Side-chain recognition between a minibinder and a putative phage metallopeptidase

The target, a putative phage metallopeptidase domain-containing protein from Paenibacillus, is shown in whole or in part: MSSSFEEAVEIDTIIKTLLSKETEFRYLQRGNIIARFRTGSWMSKGRVVYGKAKVLTAFERFETNAEILILINKKIWPYLSEHQKEALIFHELCHIDPQIDKDGNSKLSTVDGRPVFKFKGHDLEEFRYVVEKYGLWMPDTQDFITSAKKGEQLSLGIKEVSTNEGKVIHFHLHAVQ

The starting binder has 72 residues: SPIDAFINLLKAEIIDGSSSDEDEEKKIELHKNFKGKPTERIIQIISYKGEGDKENALKNAEILREELKAAQ

Here is the predicted structure of the unmutated complex.
């Protein structure tokens, strides 16, 4: 027995808020997004996964009337501050880029007339020890640190939580998966 | 059967990690003619794929096969 995925009204609310106030997400305003909580333990390569974003295929768009799926780990969600919840959803939405036609407009599917999106990876994938040993050795590393300094004054709302649940949050905040 | 063809296309995509435009069109063409409302089962399959759980995605594709056969 198991259902691993539940409707996520709280996530839907955060998505709506972010799309209404963040200009970098204006191309997403025309898209339909499905959000689900994933229940149970969610691990990849020995680390807890906080969330994932997926661009839907033509069949999936046909069946769901959506273009995007956002999955969020239900187990860790109650232990995030409101700031951390918003940041996690913001992070997952950053994986979704518009496709733009030659005229500068959102590319639309010829099948359903809705926007076409593409998946975007993170700005940096790097090991902490490489940065500790070699410093800011590449332009991507340098650019990332510049952004981190701009954000340094902002509280992430991170709180220590009990070891039976909270240690996972501590170990993932350097790079949300 | 059309249901088996549809399910086999779903399973091939789960295994391969991708699907051609032609296979996507075949899935739509086959699926639009089935009775039943499999949307929640399909979302389950999409969700398992999205989290990288191929085993449970394939299990749910087999459950979907039986649900579709029963609905006809």

The site has two neighboring patches. On one, the binder's first two helices and the start of its third surround a short target helix bearing F59, E60, F62 and E63. On the other, the binder's third helix lies across target strands carrying I34, R36, R38, L69 and L71, and reaches the loop residues F5 and W42. All structures here are computed, and every gain or loss in binding is a prediction, not a measurement. Each design is made from, and compared with, the best so far, called the working design.

The first design is Q44I/Y48H. Both original binder residues rest against target F5, and Y48 also hydrogen-bonds to target S4. The design ranks far lower, and no reliable bound arrangement emerges. Weaker packing around F5 is a possible cause, but the two changes cannot be separated.

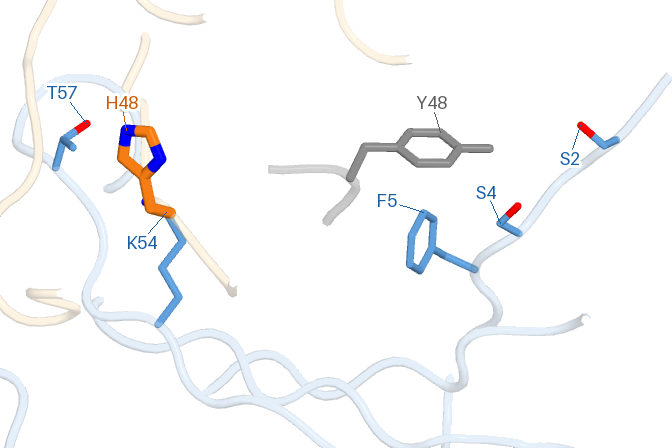
Y48H, laid onto the earlier pose near target S4 and F5, with the old side chain gray, the new one orange and target residues blue. Throughout, dashed lines are the polar contacts of just the one model drawn; the text goes by what most predictions agree on, which may be fewer bonds.

Y48W/K49T alters the same tyrosine along with binder K49, which forms a salt bridge with target E60 and lies near the like charge of K54. This design is far inferior by the score, and its placement is also uncertain. Tryptophan may be too bulky, the salt bridge may be missed, or both.

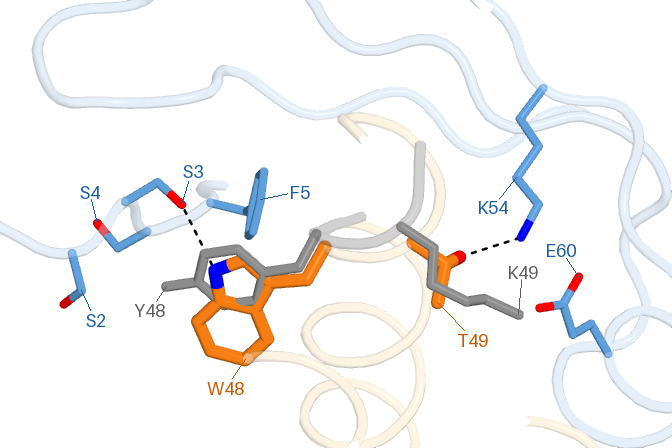
Y48W/K49T near target S4, F5, K54 and E60.

In F6L/I43K, the binder residues replaced are F6, which touches target F59, and I43, which lies against I34, R36 and T64. The rank is essentially unchanged. L6 still meets F59, while K43 keeps the I34 contact and hydrogen-bonds to R36 through its backbone. New bonds from binder Q44 and S47 to R36 may offset those lost between binder T39 and target E63. The starting sequence remains the working design.

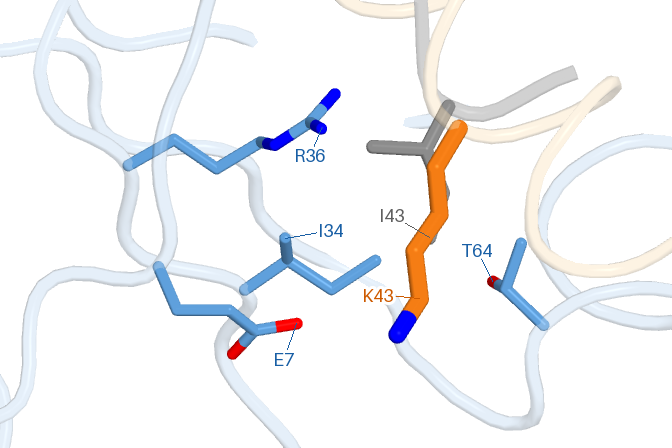
I43K near target E7, I34, R36 and T64.

I7V shortens a binder residue that has no lasting contact with the target. The design ranks lower. V7 makes no steady contact either, although binder H31 loses touch with target F62. The contacts offer little explanation; looser packing within the binder is one possibility.

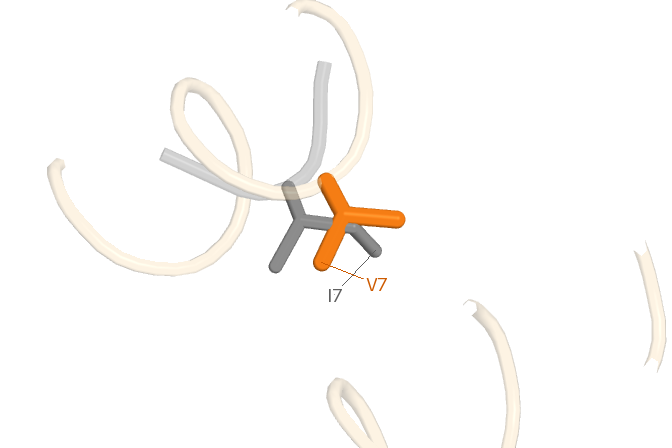
I7V, with no target residue close enough to be drawn.

H31R changes a binder residue that lies against target F59, F62 and E63 and hydrogen-bonds to the last of these. The result is superior by the score and becomes the working design. Arginine keeps these contacts and turns the hydrogen bond into a salt bridge. Its long chain can run beside the aromatic rings and deliver a positive charge to the carboxylate, which probably explains the gain.

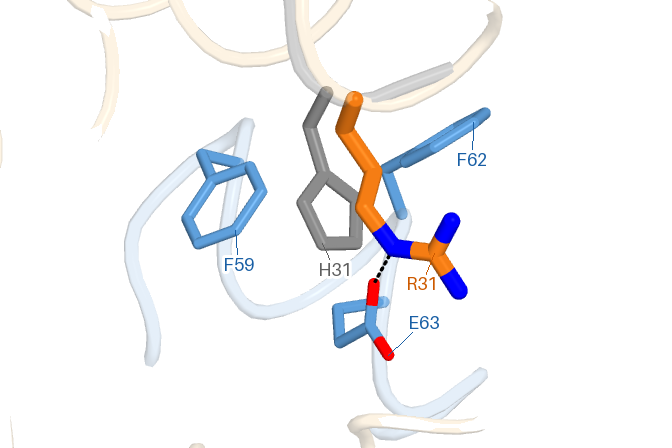
H31R near target F59, F62 and E63.

E24F/Q44R involves both patches. Binder E24 hydrogen-bonds to target T57 and the backbone of A58 and F59, while Q44 now bonds to target S3. The design falls far lower in rank. F24 touches A58 and F59 but cannot supply those hydrogen bonds, R44 lies against S4 and F5, and binder L10 and R31 lose contact with F59. Losing the polar anchor at position 24 may unsettle this patch, though R44 could contribute.

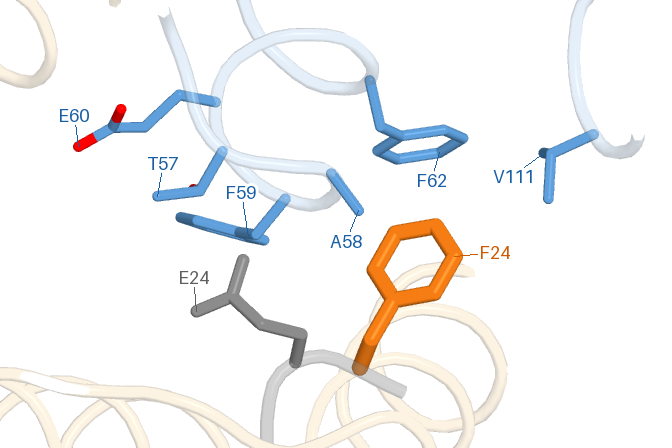
E24F near target T57, A58, F59 and F62.

E24Q gives that same binder residue, bonded to target T57 and the nearby backbone, an amide in place of its carboxylate. The design is level with the working design, which keeps E24. Glutamine retains the bonds to T57 and the F59 backbone and rests against A58. Hydrogen bonding thus seems to matter more here than negative charge.

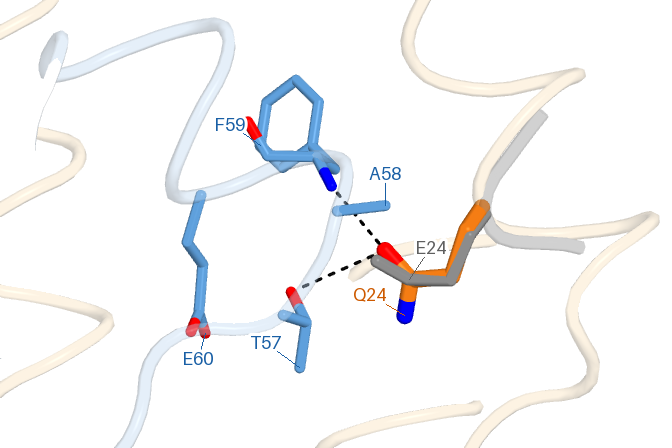
E24Q near target T57, A58, F59 and E60.

R31N replaces the binder arginine that spans target F59 and F62 and pairs with E63. By the score, this design is inferior. Asparagine still touches F59 and hydrogen-bonds to E63, but has neither the F62 contact nor the salt bridge. Reach and positive charge both appear useful at this position.

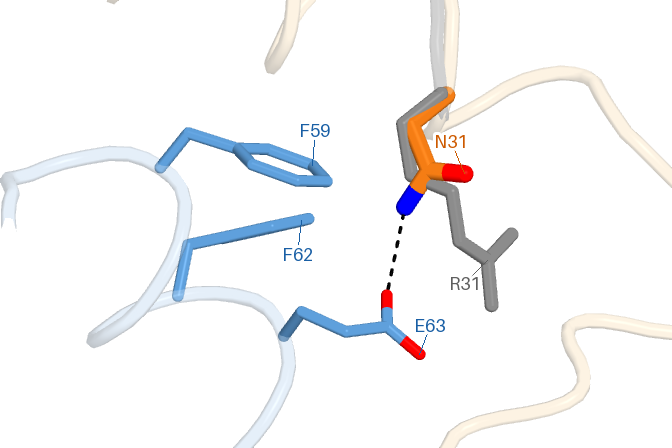
R31N near target F59, F62 and E63.

S47L/G50A enlarges two residues of the binder's third helix. S47 touches target F5 and L71, and the backbone of G50 hydrogen-bonds to K52. The pair ranks higher, and both changes enter the working design. L47 meets F5, R36 and L69, and A50 preserves the backbone bond, although binder T39 loses contacts with E63 and T64. Leucine offers more nonpolar surface and alanine generally stabilizes a helix relative to glycine, so either could be responsible.

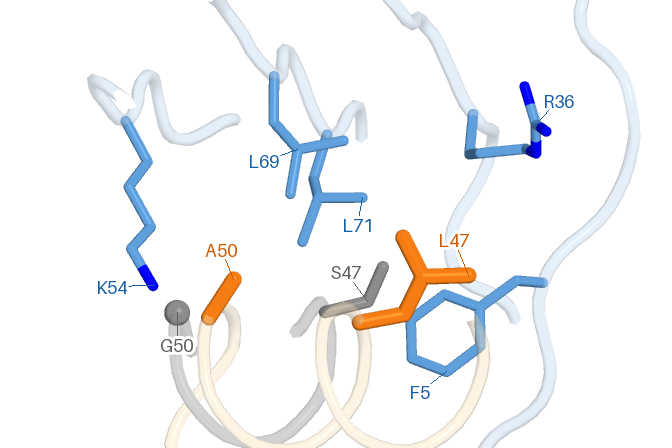
S47L/G50A near target F5, R36, K54, L69 and L71.

Y48F removes the hydroxyl from a binder tyrosine that now touches target S3 and F5 and hydrogen-bonds to the S3 backbone. The score hardly moves, and the change is not kept. F48 retains only the F5 contact, suggesting that the six-membered ring matters more than its hydroxyl.

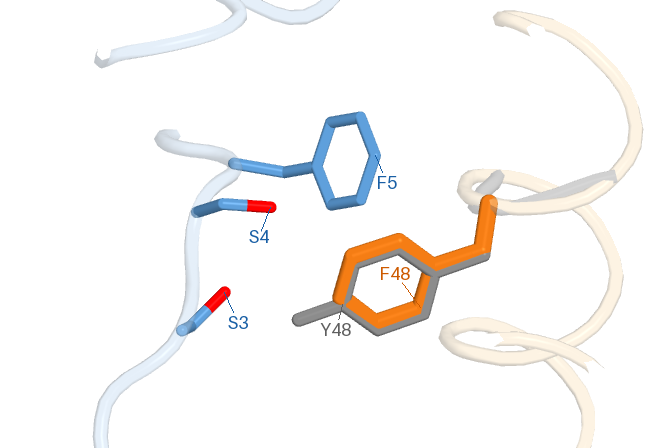
Y48F near target S3, S4 and F5.

E24R/I28L changes the binder glutamate bonded to target T57, A58 and F59, and the isoleucine lying against A58, F59 and F62. The design proves far inferior by the score. R24 finds no stable partner, L28 keeps only F62, and binder L10 parts from F59. Arginine is poorly suited to accepting hydrogen bonds from backbone amides, but the altered branching at position 28 may also be costly.

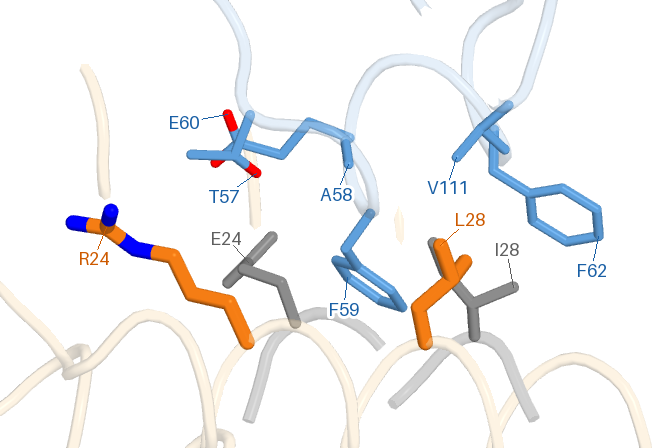
E24R/I28L near target T57, A58, F59 and F62.

L47E puts a charge where the binder's leucine meets target F5, R36 and L69. It ranks lower. E47 touches F5, R38 and L71 and forms a salt bridge with R38, while binder E51 loses its F5 contact. The new ion pair probably fails to repay the cost of placing a carboxylate among nonpolar groups and close to E51.

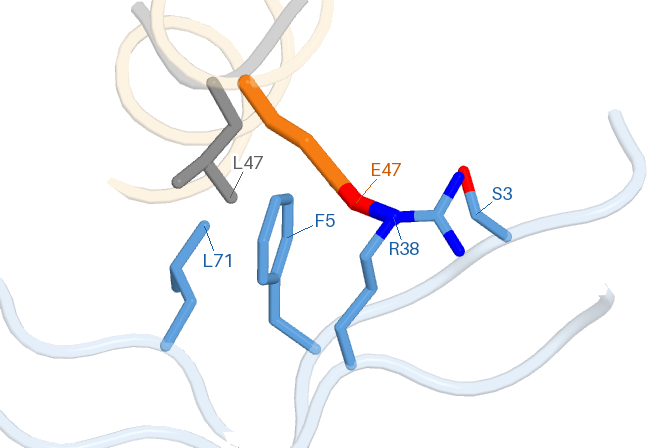
L47E near target F5, R38 and L71, with the old binder laid onto the new pose.

L47F/E51Q alters that leucine, with its contacts to F5, R36 and L69, together with binder E51, which touches target F5, R38 and W42, bonds to S3 and forms a salt bridge with R38. The outcome is inferior by the score. F47 adds a contact with I34. Q51 keeps its packing but loses the S3 bond and holds R38 by a neutral hydrogen bond. The ring may crowd the site, or the glutamine may give up charge pairing without adding nonpolar surface.

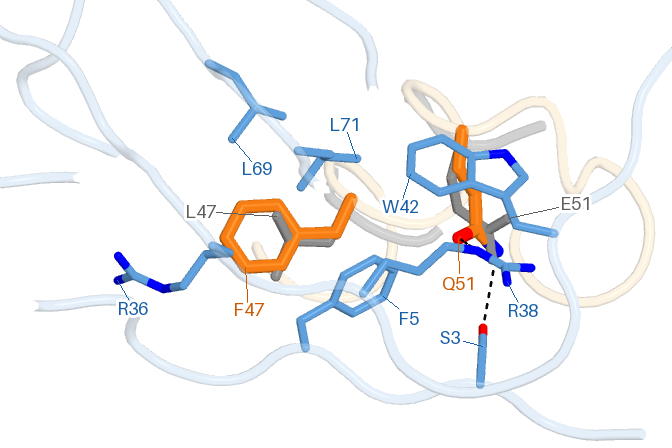
L47F/E51Q near target F5, R36, R38, W42 and L69.

F6Y/I42L changes two binder residues that border target F59, with I42 also touching E63. The design ranks far lower. Both replacements keep their partners, but binder L10 and R31 lose F59, and I28 loses A58. An added hydroxyl or a shifted branch may be enough to disturb the close fit around F59.

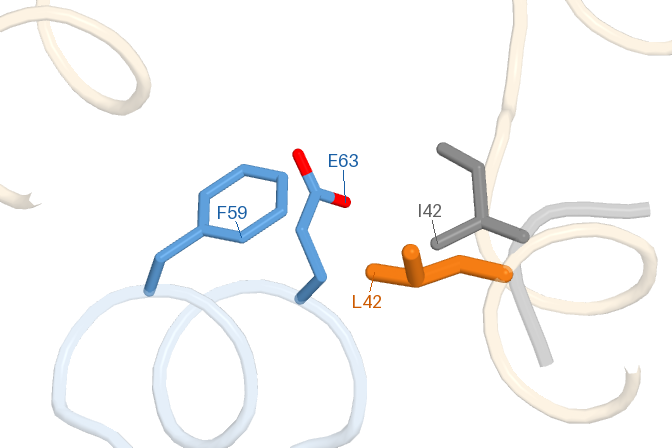
I42L near target F59 and E63.

E24Q/Y48L combines changes at the binder glutamate bonded to target T57, A58 and F59 and the tyrosine resting on S3 and F5. It is far inferior by the score, with no dependable placement on the target. Since E24Q was tolerated earlier, suspicion falls on the loss of the aromatic ring at position 48.

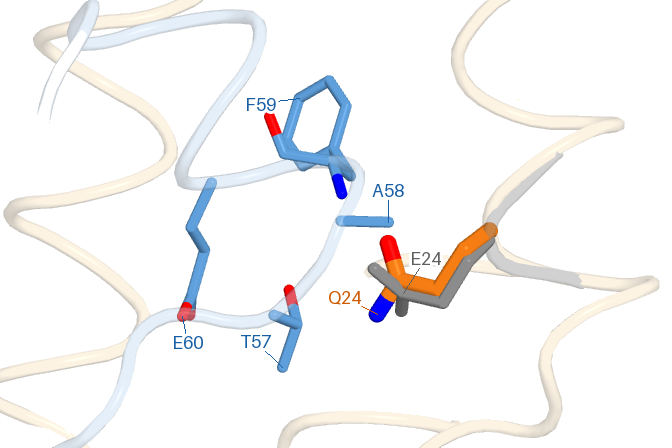
E24Q, laid onto the earlier pose near target T57, A58 and F59.

E24Q is then made alone in the same working design, where the glutamate still bonds to T57 and the adjoining target backbone. It ranks about equal and is not adopted. Q24 again bonds to T57 and the F59 backbone. This points to Y48L as the damaging change in the preceding pair.

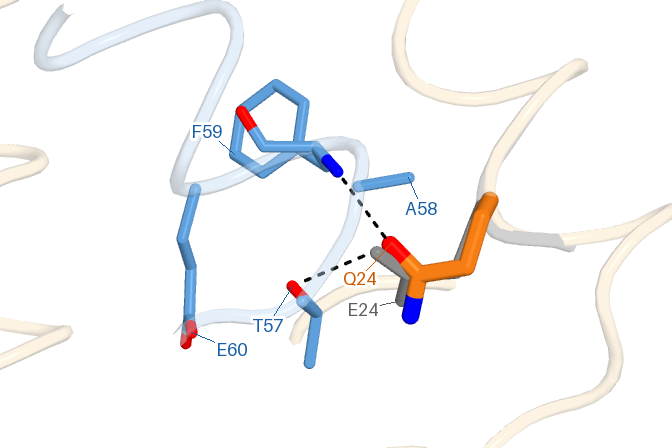
E24Q near target T57, A58, F59 and E60.

L47S/E51I restores the binder's original serine where leucine touches target F5, R36 and L69, and replaces the glutamate that pairs with R38, bonds to S3 and lies against F5 and W42. This design ranks higher and is carried forward. S47 returns to F5 and L71, and I51 packs against F5, R38 and W42 with no salt bridge. Binder T39 regains E63 and T64, while A50 loses its bond to K52. Isoleucine plausibly suits the aromatic surroundings, and serine may let the helix settle back, but neither change is isolated.

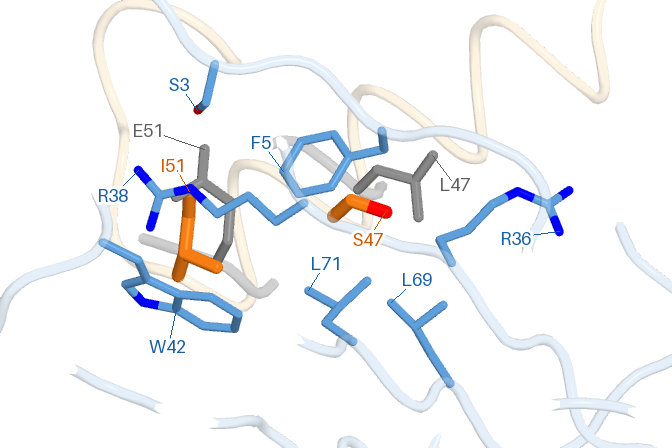
L47S/E51I near target F5, R38, W42 and L71.

The best design overall therefore carries H31R/G50A/E51I. It ranks far higher than the start, and its interface is predicted with confidence: SPIDAFINLLKAEIIDGSSSDEDEEKKIELRKNFKGKPTERIIQIISYKAIGDKENALKNAEILREELKAAQ

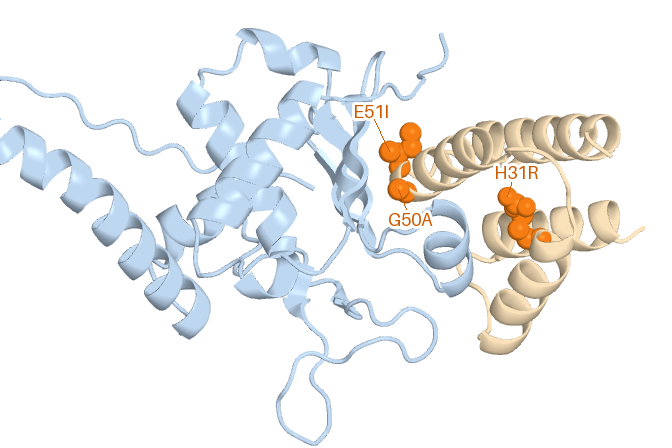
The final complex, with the target pale blue, the binder pale orange and side chains that differ from the start as orange spheres.

Around target F59 and F62, the predictions favor a close nonpolar fit from binder F6, L10, I28 and I42, with I7 preserved behind the interface. Position 31 does best with a long, positive side chain that reaches target E63. Position 24 calls for a hydrogen-bond acceptor, glutamate or glutamine, beside target T57 and the adjoining backbone. Binder K49 pairs with target E60, though its contribution is not tested alone.

Around target F5, the predictions favor tyrosine or phenylalanine at binder position 48, and serine, alanine and isoleucine together at 47, 50 and 51, the last lying against target W42. Glutamate at 47 is best avoided despite its salt bridge. Histidine, tryptophan or leucine at 48, phenylalanine or arginine at 24, and reshaping of the residues that enclose F59 in the manner of F6Y/I42L all warrant caution, although each appears only in paired changes.